The binder covered a surface of its target, a TIGR01741 family protein from Bacillales, made up of an exposed strand edge, a partly hydrophobic helical face and a patch rich in acidic side chains. It was a minibinder of 63 residues, and each variant was compared with the parent sequence, meaning the best design up to that point. All structures and outcomes here reflect a computer model's picture of the interface, not an experiment.

Target sequence: MKTEKMEELYGMIANYLNSIIPVGWKEVYLYAEIDDFSNETFFYFYPNDSSEPIYSLEVSKIYNLDKNQYMEKLFKLNDYVEKLREEFKNNNQPLWSNLTFELTSSGKFNIDYDYTDLDNCDYDDYERHVIWKYKKLNTLPDENNEFDKEIIEKYKKKR

Starting binder sequence: MRRLRFVLVPIYEDDDYVYYAVFVYPDDDDDDDDYPLFFRFFKGPKNELNLLLPKIRWRFRLR

Predicted starting complex, target first:
Amino acid sequence: MKTEKMEELYGMIANYLNSIIPVGWKEVYLYAEIDDFSNETFFYFYPNDSSEPIYSLEVSKIYNLDKNQYMEKLFKLNDYVEKLREEFKNNNQPLWSNLTFELTSSGKFNIDYDYTDLDNCDYDDYERHVIWKYKKLNTLPDENNEFDKEIIEKYKKKR
Amino acid sequence: MRRLRFVLVPIYEDDDYVYYAVFVYPDDDDDDDDYPLFFRFFKGPKNELNLLLPKIRWRFRLR
Repeated sequence: MKTEKMEELYGMIANYLNSIIPVGWKEVYLYAEIDDFSNETFFYFYPNDSSEPIYSLEVSKIYNLDKNQYMEKLFKLNDYVEKLREEFKNNNQPLWSNLTFELTSSGKFNIDYDYTDLDNCDYDDYERHVIWKYKKLNTLPDENNEFDKEIIEKYKKKR
Repeated sequence: MRRLRFVLVPIYEDDDYVYYAVFVYPDDDDDDDDYPLFFRFFKGPKNELNLLLPKIRWRFRLR
């Protein structure tokens, strides 16, 4: 399904991400989970001259920004995700539980909606983040992070 | 299982709902406790926080 409101929201998300990332970047990967009671949204981006992605919650530390002002900017991403879900609801469509939004600096984007029932999922919030990062960014956990490594091994074994 | 520390903060209220942010920190590094690993918004009807807490505990698999 595709509506004018959805296309507007995609443009607004893309423009907003560009406005809050404080350096030149080549790719952004955003993940969100939402249900009737909760909403979690974050992103990773690749700076122009780096192969290492930067986590959205670390941006204020890395680039020495005002932590509270920056955090308020991150909260607005959750609002866009709410509006996207509301558009599906208003068009009597099935409601997804999570999404991935990918954006390149050229303005090309992709969005994937996923309908997994997260209330009956084998993975909690922390585990889903670790797995999503592995799958989407093709990155392994730090070698000294045994907890995250165990999560990835569990995920690979179930596949 | 990684040890995590949770902080619940009221953020906003409209006519129908109160909105809380739950910030999640590592429980193994006091020097970086100003920077959460992630956060999640929860919302619940006004004056019914006790109905929201079990959902938070379930979502993060808290006992």

## Variant 1: Arg2 and Leu37

The binder received glutamate in place of Arg2 and proline in place of Leu37. The arginine had touched target Tyr126 and Phe147, and the leucine's backbone had hydrogen-bonded to target Tyr55. Predicted affinity fell sharply, and the binder could not be placed reliably. Proline may have disrupted its strand, or glutamate may have been repelled by the acidic surface.

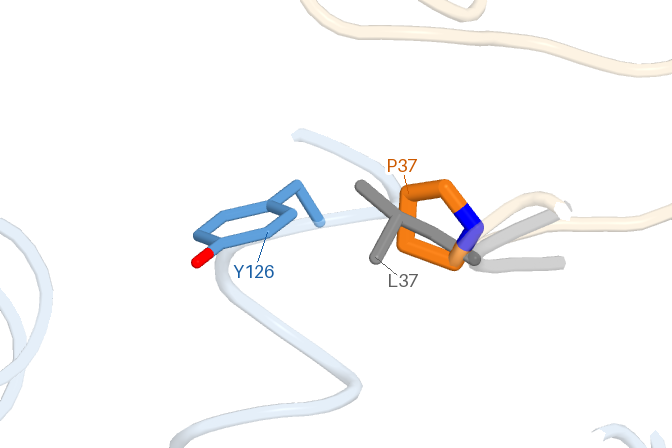
Proline in place of Leu37 near target Tyr126, with the old side chain gray, the new one orange and target residues blue. These views use one predicted model apiece and draw its polar contacts as dashes; the text follows the consensus of the predictions, so the two can differ.

## Variant 2: Phe41

Threonine went in place of Phe41, which had paired its backbone with target Asn39 and rested against target Phe75 and Asn78. Predicted affinity rose, and this became the parent sequence. Threonine kept the pairing and the Phe75 contact while adding hydrogen bonds to Asn78 and the Asn39 backbone. Binder Lys43 also gained a salt bridge with target Glu82. A compact polar side chain apparently suited this strand edge better than a ring.

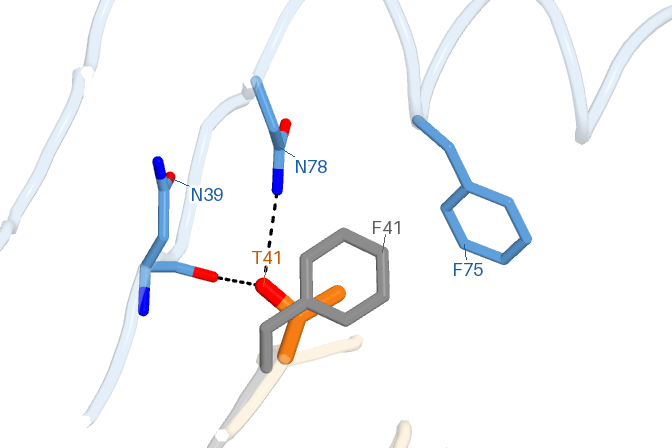
Threonine in place of Phe41, with target Asn39, Phe75 and Asn78.

## Variant 3: Phe23 and Asp34

This variant had isoleucine in place of Phe23, which lay against target Met71 and Phe75, and glutamine in place of Asp34, whose backbone bonded to target Lys67. It was predicted to bind more weakly. Glutamine preserved the backbone bond, but isoleucine reached only Met71. Poorer coverage of the hydrophobic face was one possible cause.

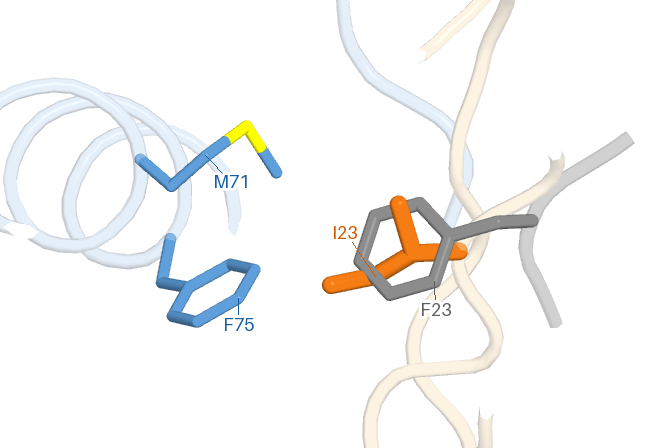
Isoleucine in place of Phe23, with target Met71 and Phe75.

## Variant 4: Thr41

Histidine was tried in place of Thr41, the hydrogen-bonding partner of target Asn39 and Asn78. Predicted affinity fell steeply. Histidine retained the backbone pairing and a bond to Asn78, but the additional bond to Asn39 disappeared, as did binder Lys43's salt bridge. Polarity alone seemed insufficient: like phenylalanine, histidine may have been too bulky here.

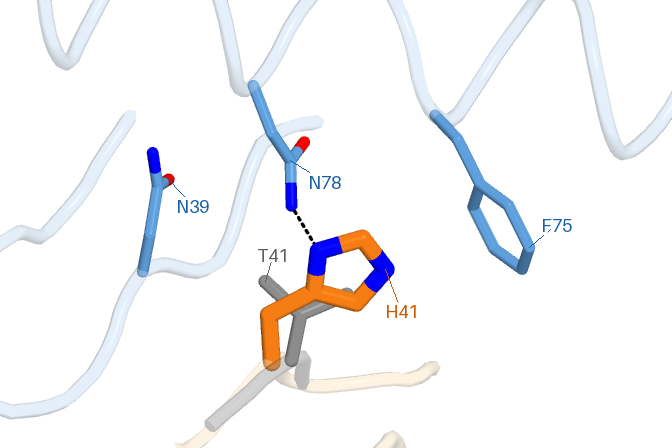
Histidine in place of Thr41, with target Asn39, Phe75 and Asn78.

## Variant 5: Phe38 and Phe39

The substitutions were threonine in place of Phe38, which touched target Glu40, Asp125 and Tyr126, and leucine in place of Phe39, which sat among target Leu57, Met71, Leu74 and Phe75. Weaker binding was predicted. Of those partners, threonine kept only Tyr126 and leucine only Leu57, suggesting that the smaller side chains left space unfilled on both faces of the binder's strand.

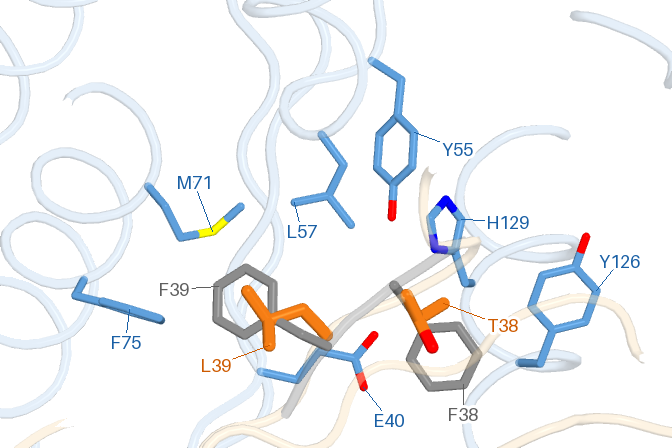
Threonine and leucine in place of Phe38 and Phe39, with target residues including Leu57, Met71 and Tyr126.

## Variant 6: Tyr35 and Arg59

Proline went in place of Tyr35, a loop residue against target Lys61 and Lys67, and threonine in place of Arg59, a helix residue that formed salt bridges with target Asp35 and Asp125 but lay near target Arg128. The variant was predicted to bind more tightly, and both substitutions entered the parent sequence.

Proline settled against target Leu57 and Glu58, while threonine only grazed target Phe37. Binder Asp34 exchanged its backbone bond for a salt bridge with target Lys61, binder Trp58 bonded to target Asp119, and binder Phe60 regained contact with target Asp125. A stiffer loop, relief of charge repulsion, or both could have been responsible.

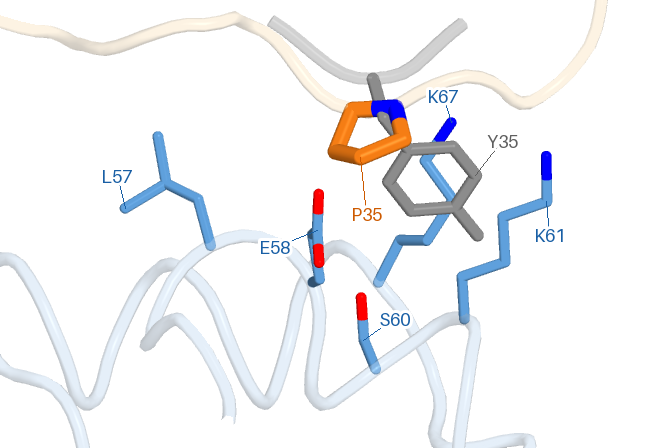
Proline in place of Tyr35, with target Leu57, Glu58, Ser60, Lys61 and Lys67.

## Variant 7: Lys55

The binder's helix took leucine in place of Lys55, which leaned on target Phe37. Predicted affinity was essentially unchanged, and the parent sequence kept its lysine. Leucine touched the same ring, so this contact probably depended on the lysine's hydrocarbon stem more than its charge.

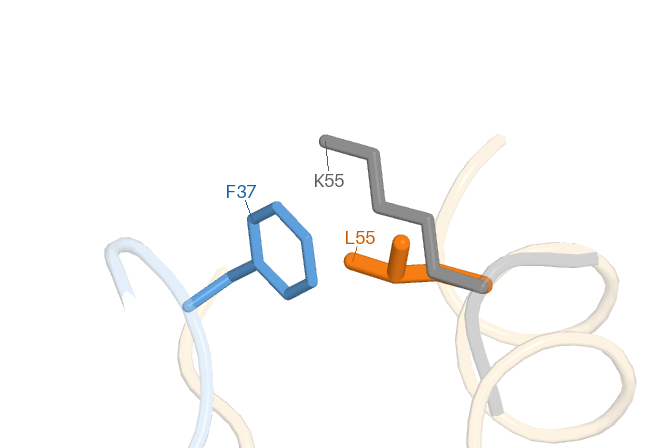
Leucine in place of Lys55, beside target Phe37.

## Variant 8: Lys43

Threonine stood in place of Lys43, which had paired with the backbone of target Phe37, packed against that residue and formed a salt bridge with target Glu82. Predicted affinity fell. Only the backbone pairing survived, presumably because threonine lacked the length and charge for the other interactions.

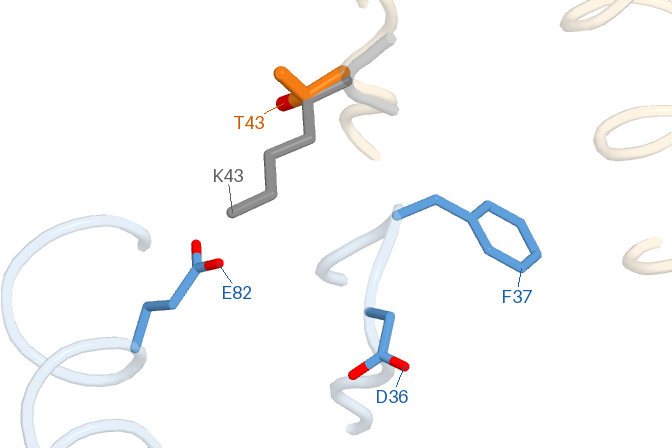
Threonine in place of Lys43, with target Asp36, Phe37 and Glu82.

## Variant 9: Phe60

Tryptophan was introduced in place of Phe60, a helix residue resting on target Asp125. The result was weaker predicted binding. Tryptophan added a hydrogen bond to Asp125, but binder Trp58 lost its bond to target Asp119 and binder Leu37 lost contact with target Tyr126. Accommodating the larger ring may have cost more than the new bond supplied.

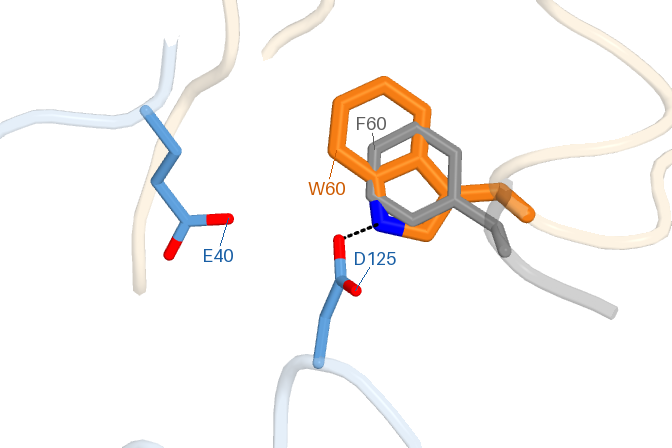
Tryptophan in place of Phe60, with target Glu40 and Asp125.

## Variant 10: Phe42

This variant carried leucine in place of Phe42, a strand residue lying against target Phe37 and Ser38. Predicted affinity fell a long way, and no dependable model of the complex emerged. As leucine is also hydrophobic, the ring's size or flat shape was probably what mattered.

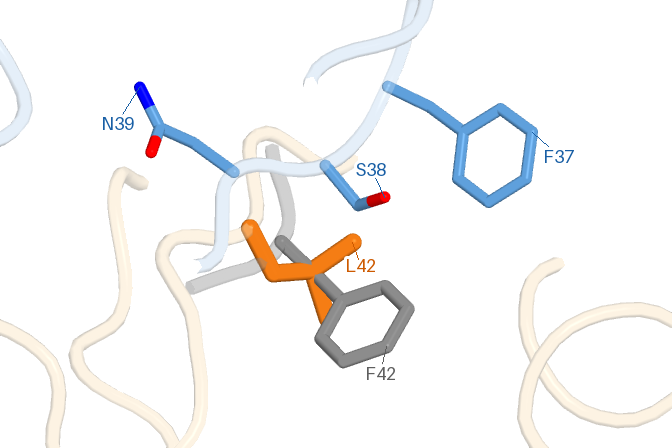
Leucine in place of Phe42, overlaid on the parent's pose, with target Phe37, Ser38 and Asn39.

## Variant 11: Ile11 and Phe60

Leucine in place of Ile11, which touched target Phe75, accompanied tryptophan in place of Phe60, which touched target Asp125. The pair lowered predicted affinity. Both new residues kept those partners, but the losses seen with tryptophan alone recurred, and binder Tyr12 lost its bond to target Asp79. Tryptophan could have accounted for the decline, leaving leucine's effect uncertain.

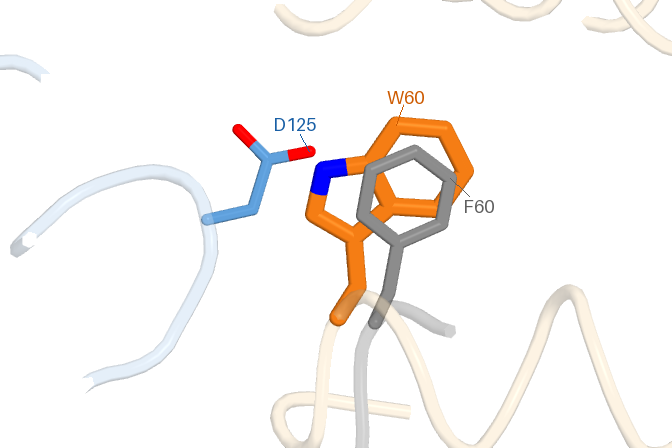
Tryptophan in place of Phe60, beside target Asp125.

## Variant 12: Phe23 and Lys55

Isoleucine appeared in place of both Phe23, which contacted target Met71 and Phe75, and Lys55, which contacted target Phe37. This binder was predicted to bind more weakly. Ile23 kept both partners, whereas Ile55 made no consistent contact. Both variants containing Ile23 had fared worse, hinting at a preference for the ring, although neither tested it alone.

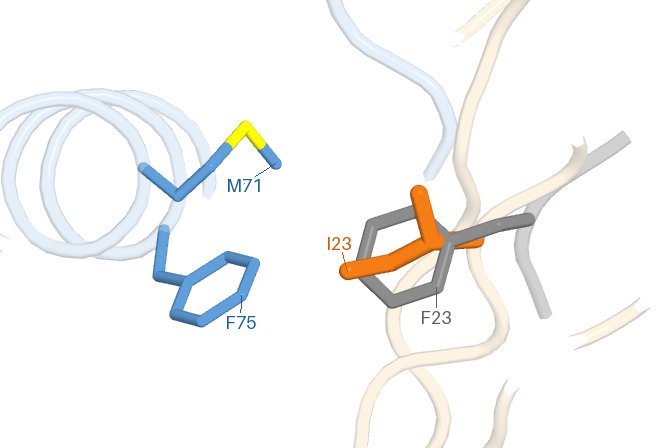
Isoleucine in place of Phe23, beside target Met71 and Phe75.

## Variant 13: Phe38 and Phe60

Threonine in place of Phe38 was combined with tryptophan in place of Phe60. Both phenylalanines had touched target Asp125, and Phe38 also met target Tyr126. Predicted affinity went down. Threonine traded its packing for a hydrogen bond to target Glu40, while tryptophan stayed on Asp125. The lost packing may have contributed, but tryptophan had already been unfavorable by itself.

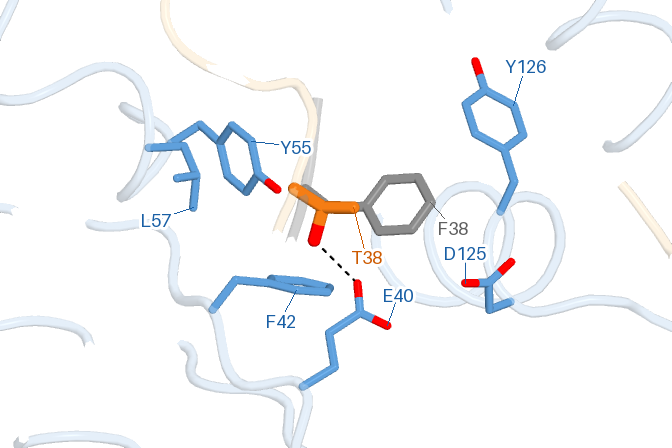
Threonine in place of Phe38, with target residues including Glu40, Asp125 and Tyr126.

## Variant 14: Arg40 and Phe42

The binder took serine in place of Arg40, which formed salt bridges with target Glu33, Glu40 and Asp125, and leucine in place of Phe42, which touched target Phe37 and Ser38. Far weaker binding was predicted. Serine merely touched Glu40, and leucine kept only Ser38. Losing the salt bridges was plausibly costly, though the leucine alone had already produced a large fall.

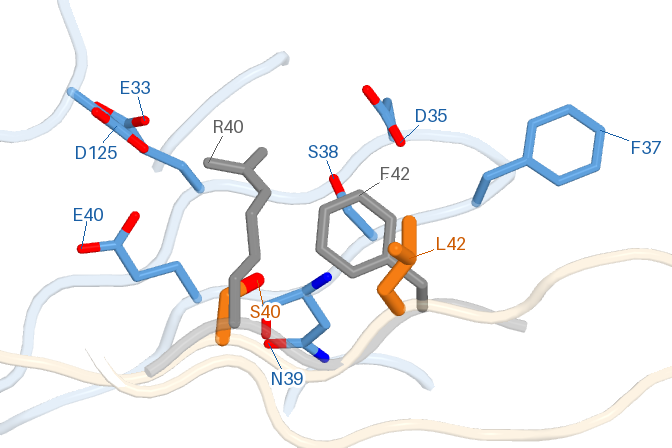
Serine and leucine in place of Arg40 and Phe42, with target residues including Glu33, Phe37, Glu40 and Asp125.

## Variant 15: Arg61

Methionine went in place of Arg61, which hydrogen-bonded to the backbone of target Leu118, Cys121 and Tyr123 and rested on target Asp124. Predicted affinity fell. Methionine, whose side chain cannot donate hydrogen bonds, found no lasting partner. The arginine's hold on this loop apparently outweighed any repulsion from nearby target Arg128.

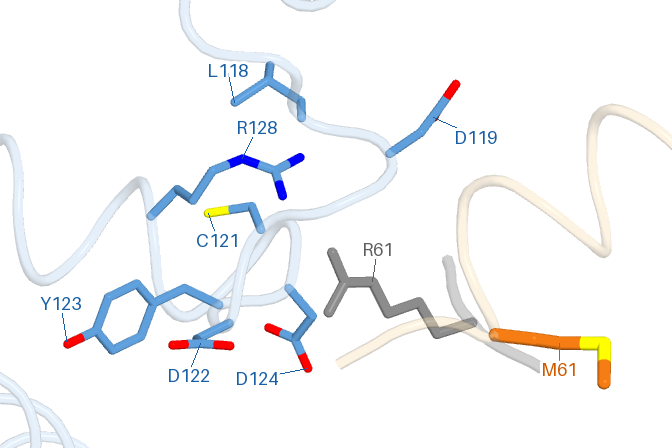
Methionine in place of Arg61, with target residues including Leu118, Cys121, Tyr123 and Asp124.

## Variant 16: Phe39 and Thr41

Here leucine stood in place of Phe39, which packed among target Leu57, Met71, Leu74 and Phe75, and glutamine in place of Thr41, which bonded to target Asn39 and Asn78. Predicted affinity plunged, leaving no trustworthy binding arrangement to inspect. Reduced hydrophobic packing and crowding at the strand edge may both have played a part.

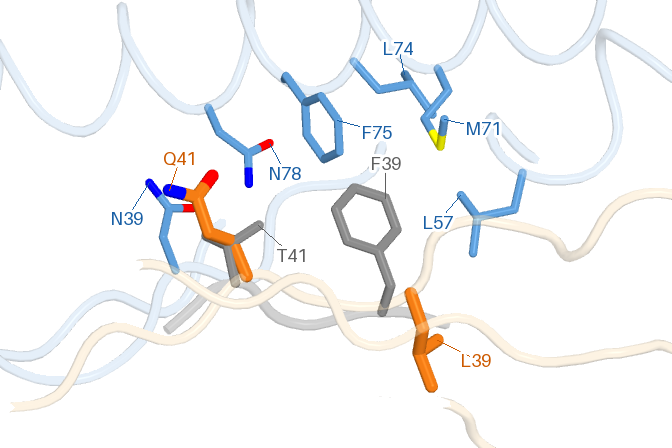
Leucine and glutamine in place of Phe39 and Thr41, with target residues including Asn39, Met71, Phe75 and Asn78.

## Variant 17: Arg2 and Phe38

The substitutions were methionine in place of Arg2, which contacted target Tyr126 and Phe147, and aspartate in place of Phe38, which lay on target Asp125 and Tyr126. The variant was predicted to bind more weakly. Methionine preserved the packing but not the hydrogen bond to Tyr126. Aspartate brought negative charge close to target Glu40 and Asp125, a likely source of repulsion.

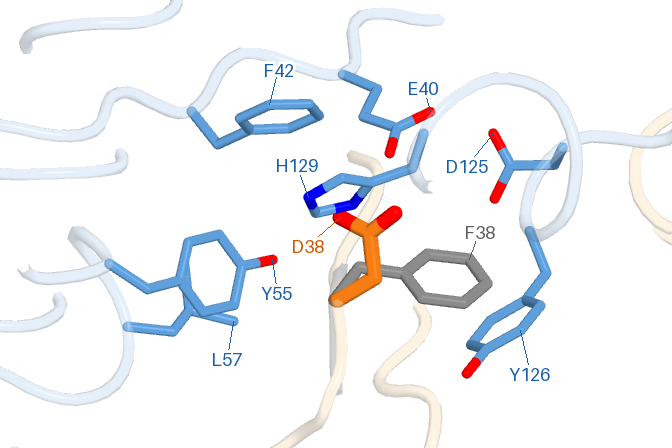
Aspartate in place of Phe38, with target residues including Glu40, Asp125 and Tyr126.

## Variant 18: Thr41 and Lys55

Serine went in place of Thr41, the partner of target Asn39 and Asn78, and tryptophan in place of Lys55, the neighbor of target Phe37. A large fall in predicted affinity followed. Serine held the bonds to Asn39 but lost Asn78, and tryptophan still touched Phe37. Some contacts with target Tyr126 and Asp79 also vanished, but these changes did not clearly explain so large a fall.

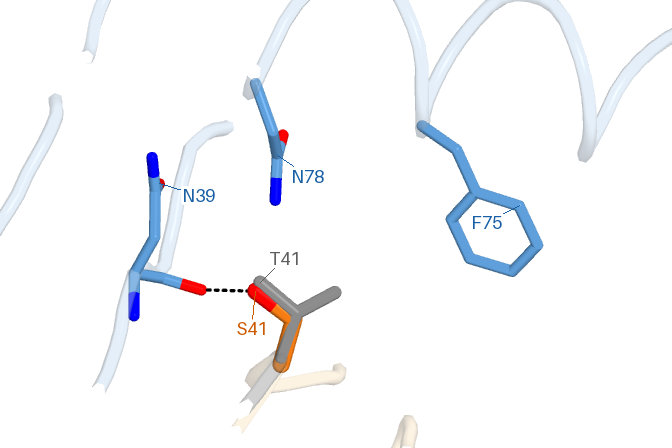
Serine in place of Thr41, with target Asn39, Phe75 and Asn78.

## The resulting design

The best design was variant 6, predicted to bind far more tightly than the starting binder. It carried proline in place of Tyr35, threonine in place of Phe41 and threonine in place of Arg59.

Final binder sequence: MRRLRFVLVPIYEDDDYVYYAVFVYPDDDDDDDDPPLFFRTFKGPKNELNLLLPKIRWTFRLR

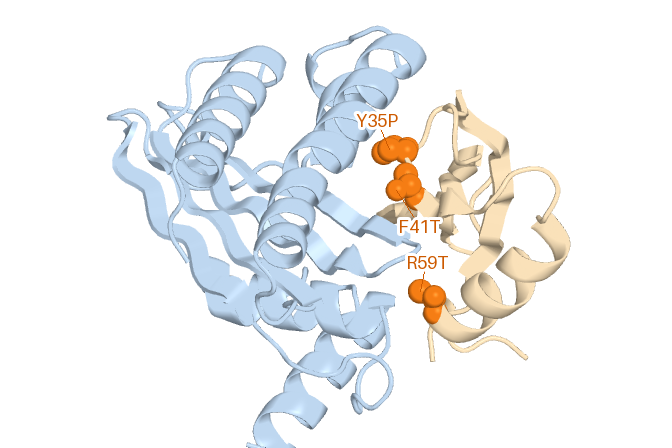
The final complex, with the target pale blue, the binder pale orange and side chains that differ from the start as orange spheres.

The predictions favored a binder strand paired with the target's backbone at Phe37 and Asn39. Along that binder strand, single substitutions supported a compact, hydrogen-bonding threonine at 41, an aromatic ring at 42 and a long, positive side chain at 43 reaching target Glu82. Less direct evidence, from paired substitutions, supported phenylalanine at 23 and 39 against the hydrophobic helical face, phenylalanine at 38 against target Tyr126, and arginine at 40 among the acidic residues.

Elsewhere on the binder, the predictions favored arginine at 61 to hold the target's loop backbone, phenylalanine over tryptophan at 60, and proline at 35 together with threonine at 59. Position 55 accepted lysine or leucine. The changes to avoid, on this evidence, were adding bulk at 41, replacing the interface phenylalanines with smaller side chains and, more tentatively, putting proline in the pairing strand or negative charge beside the acidic patch.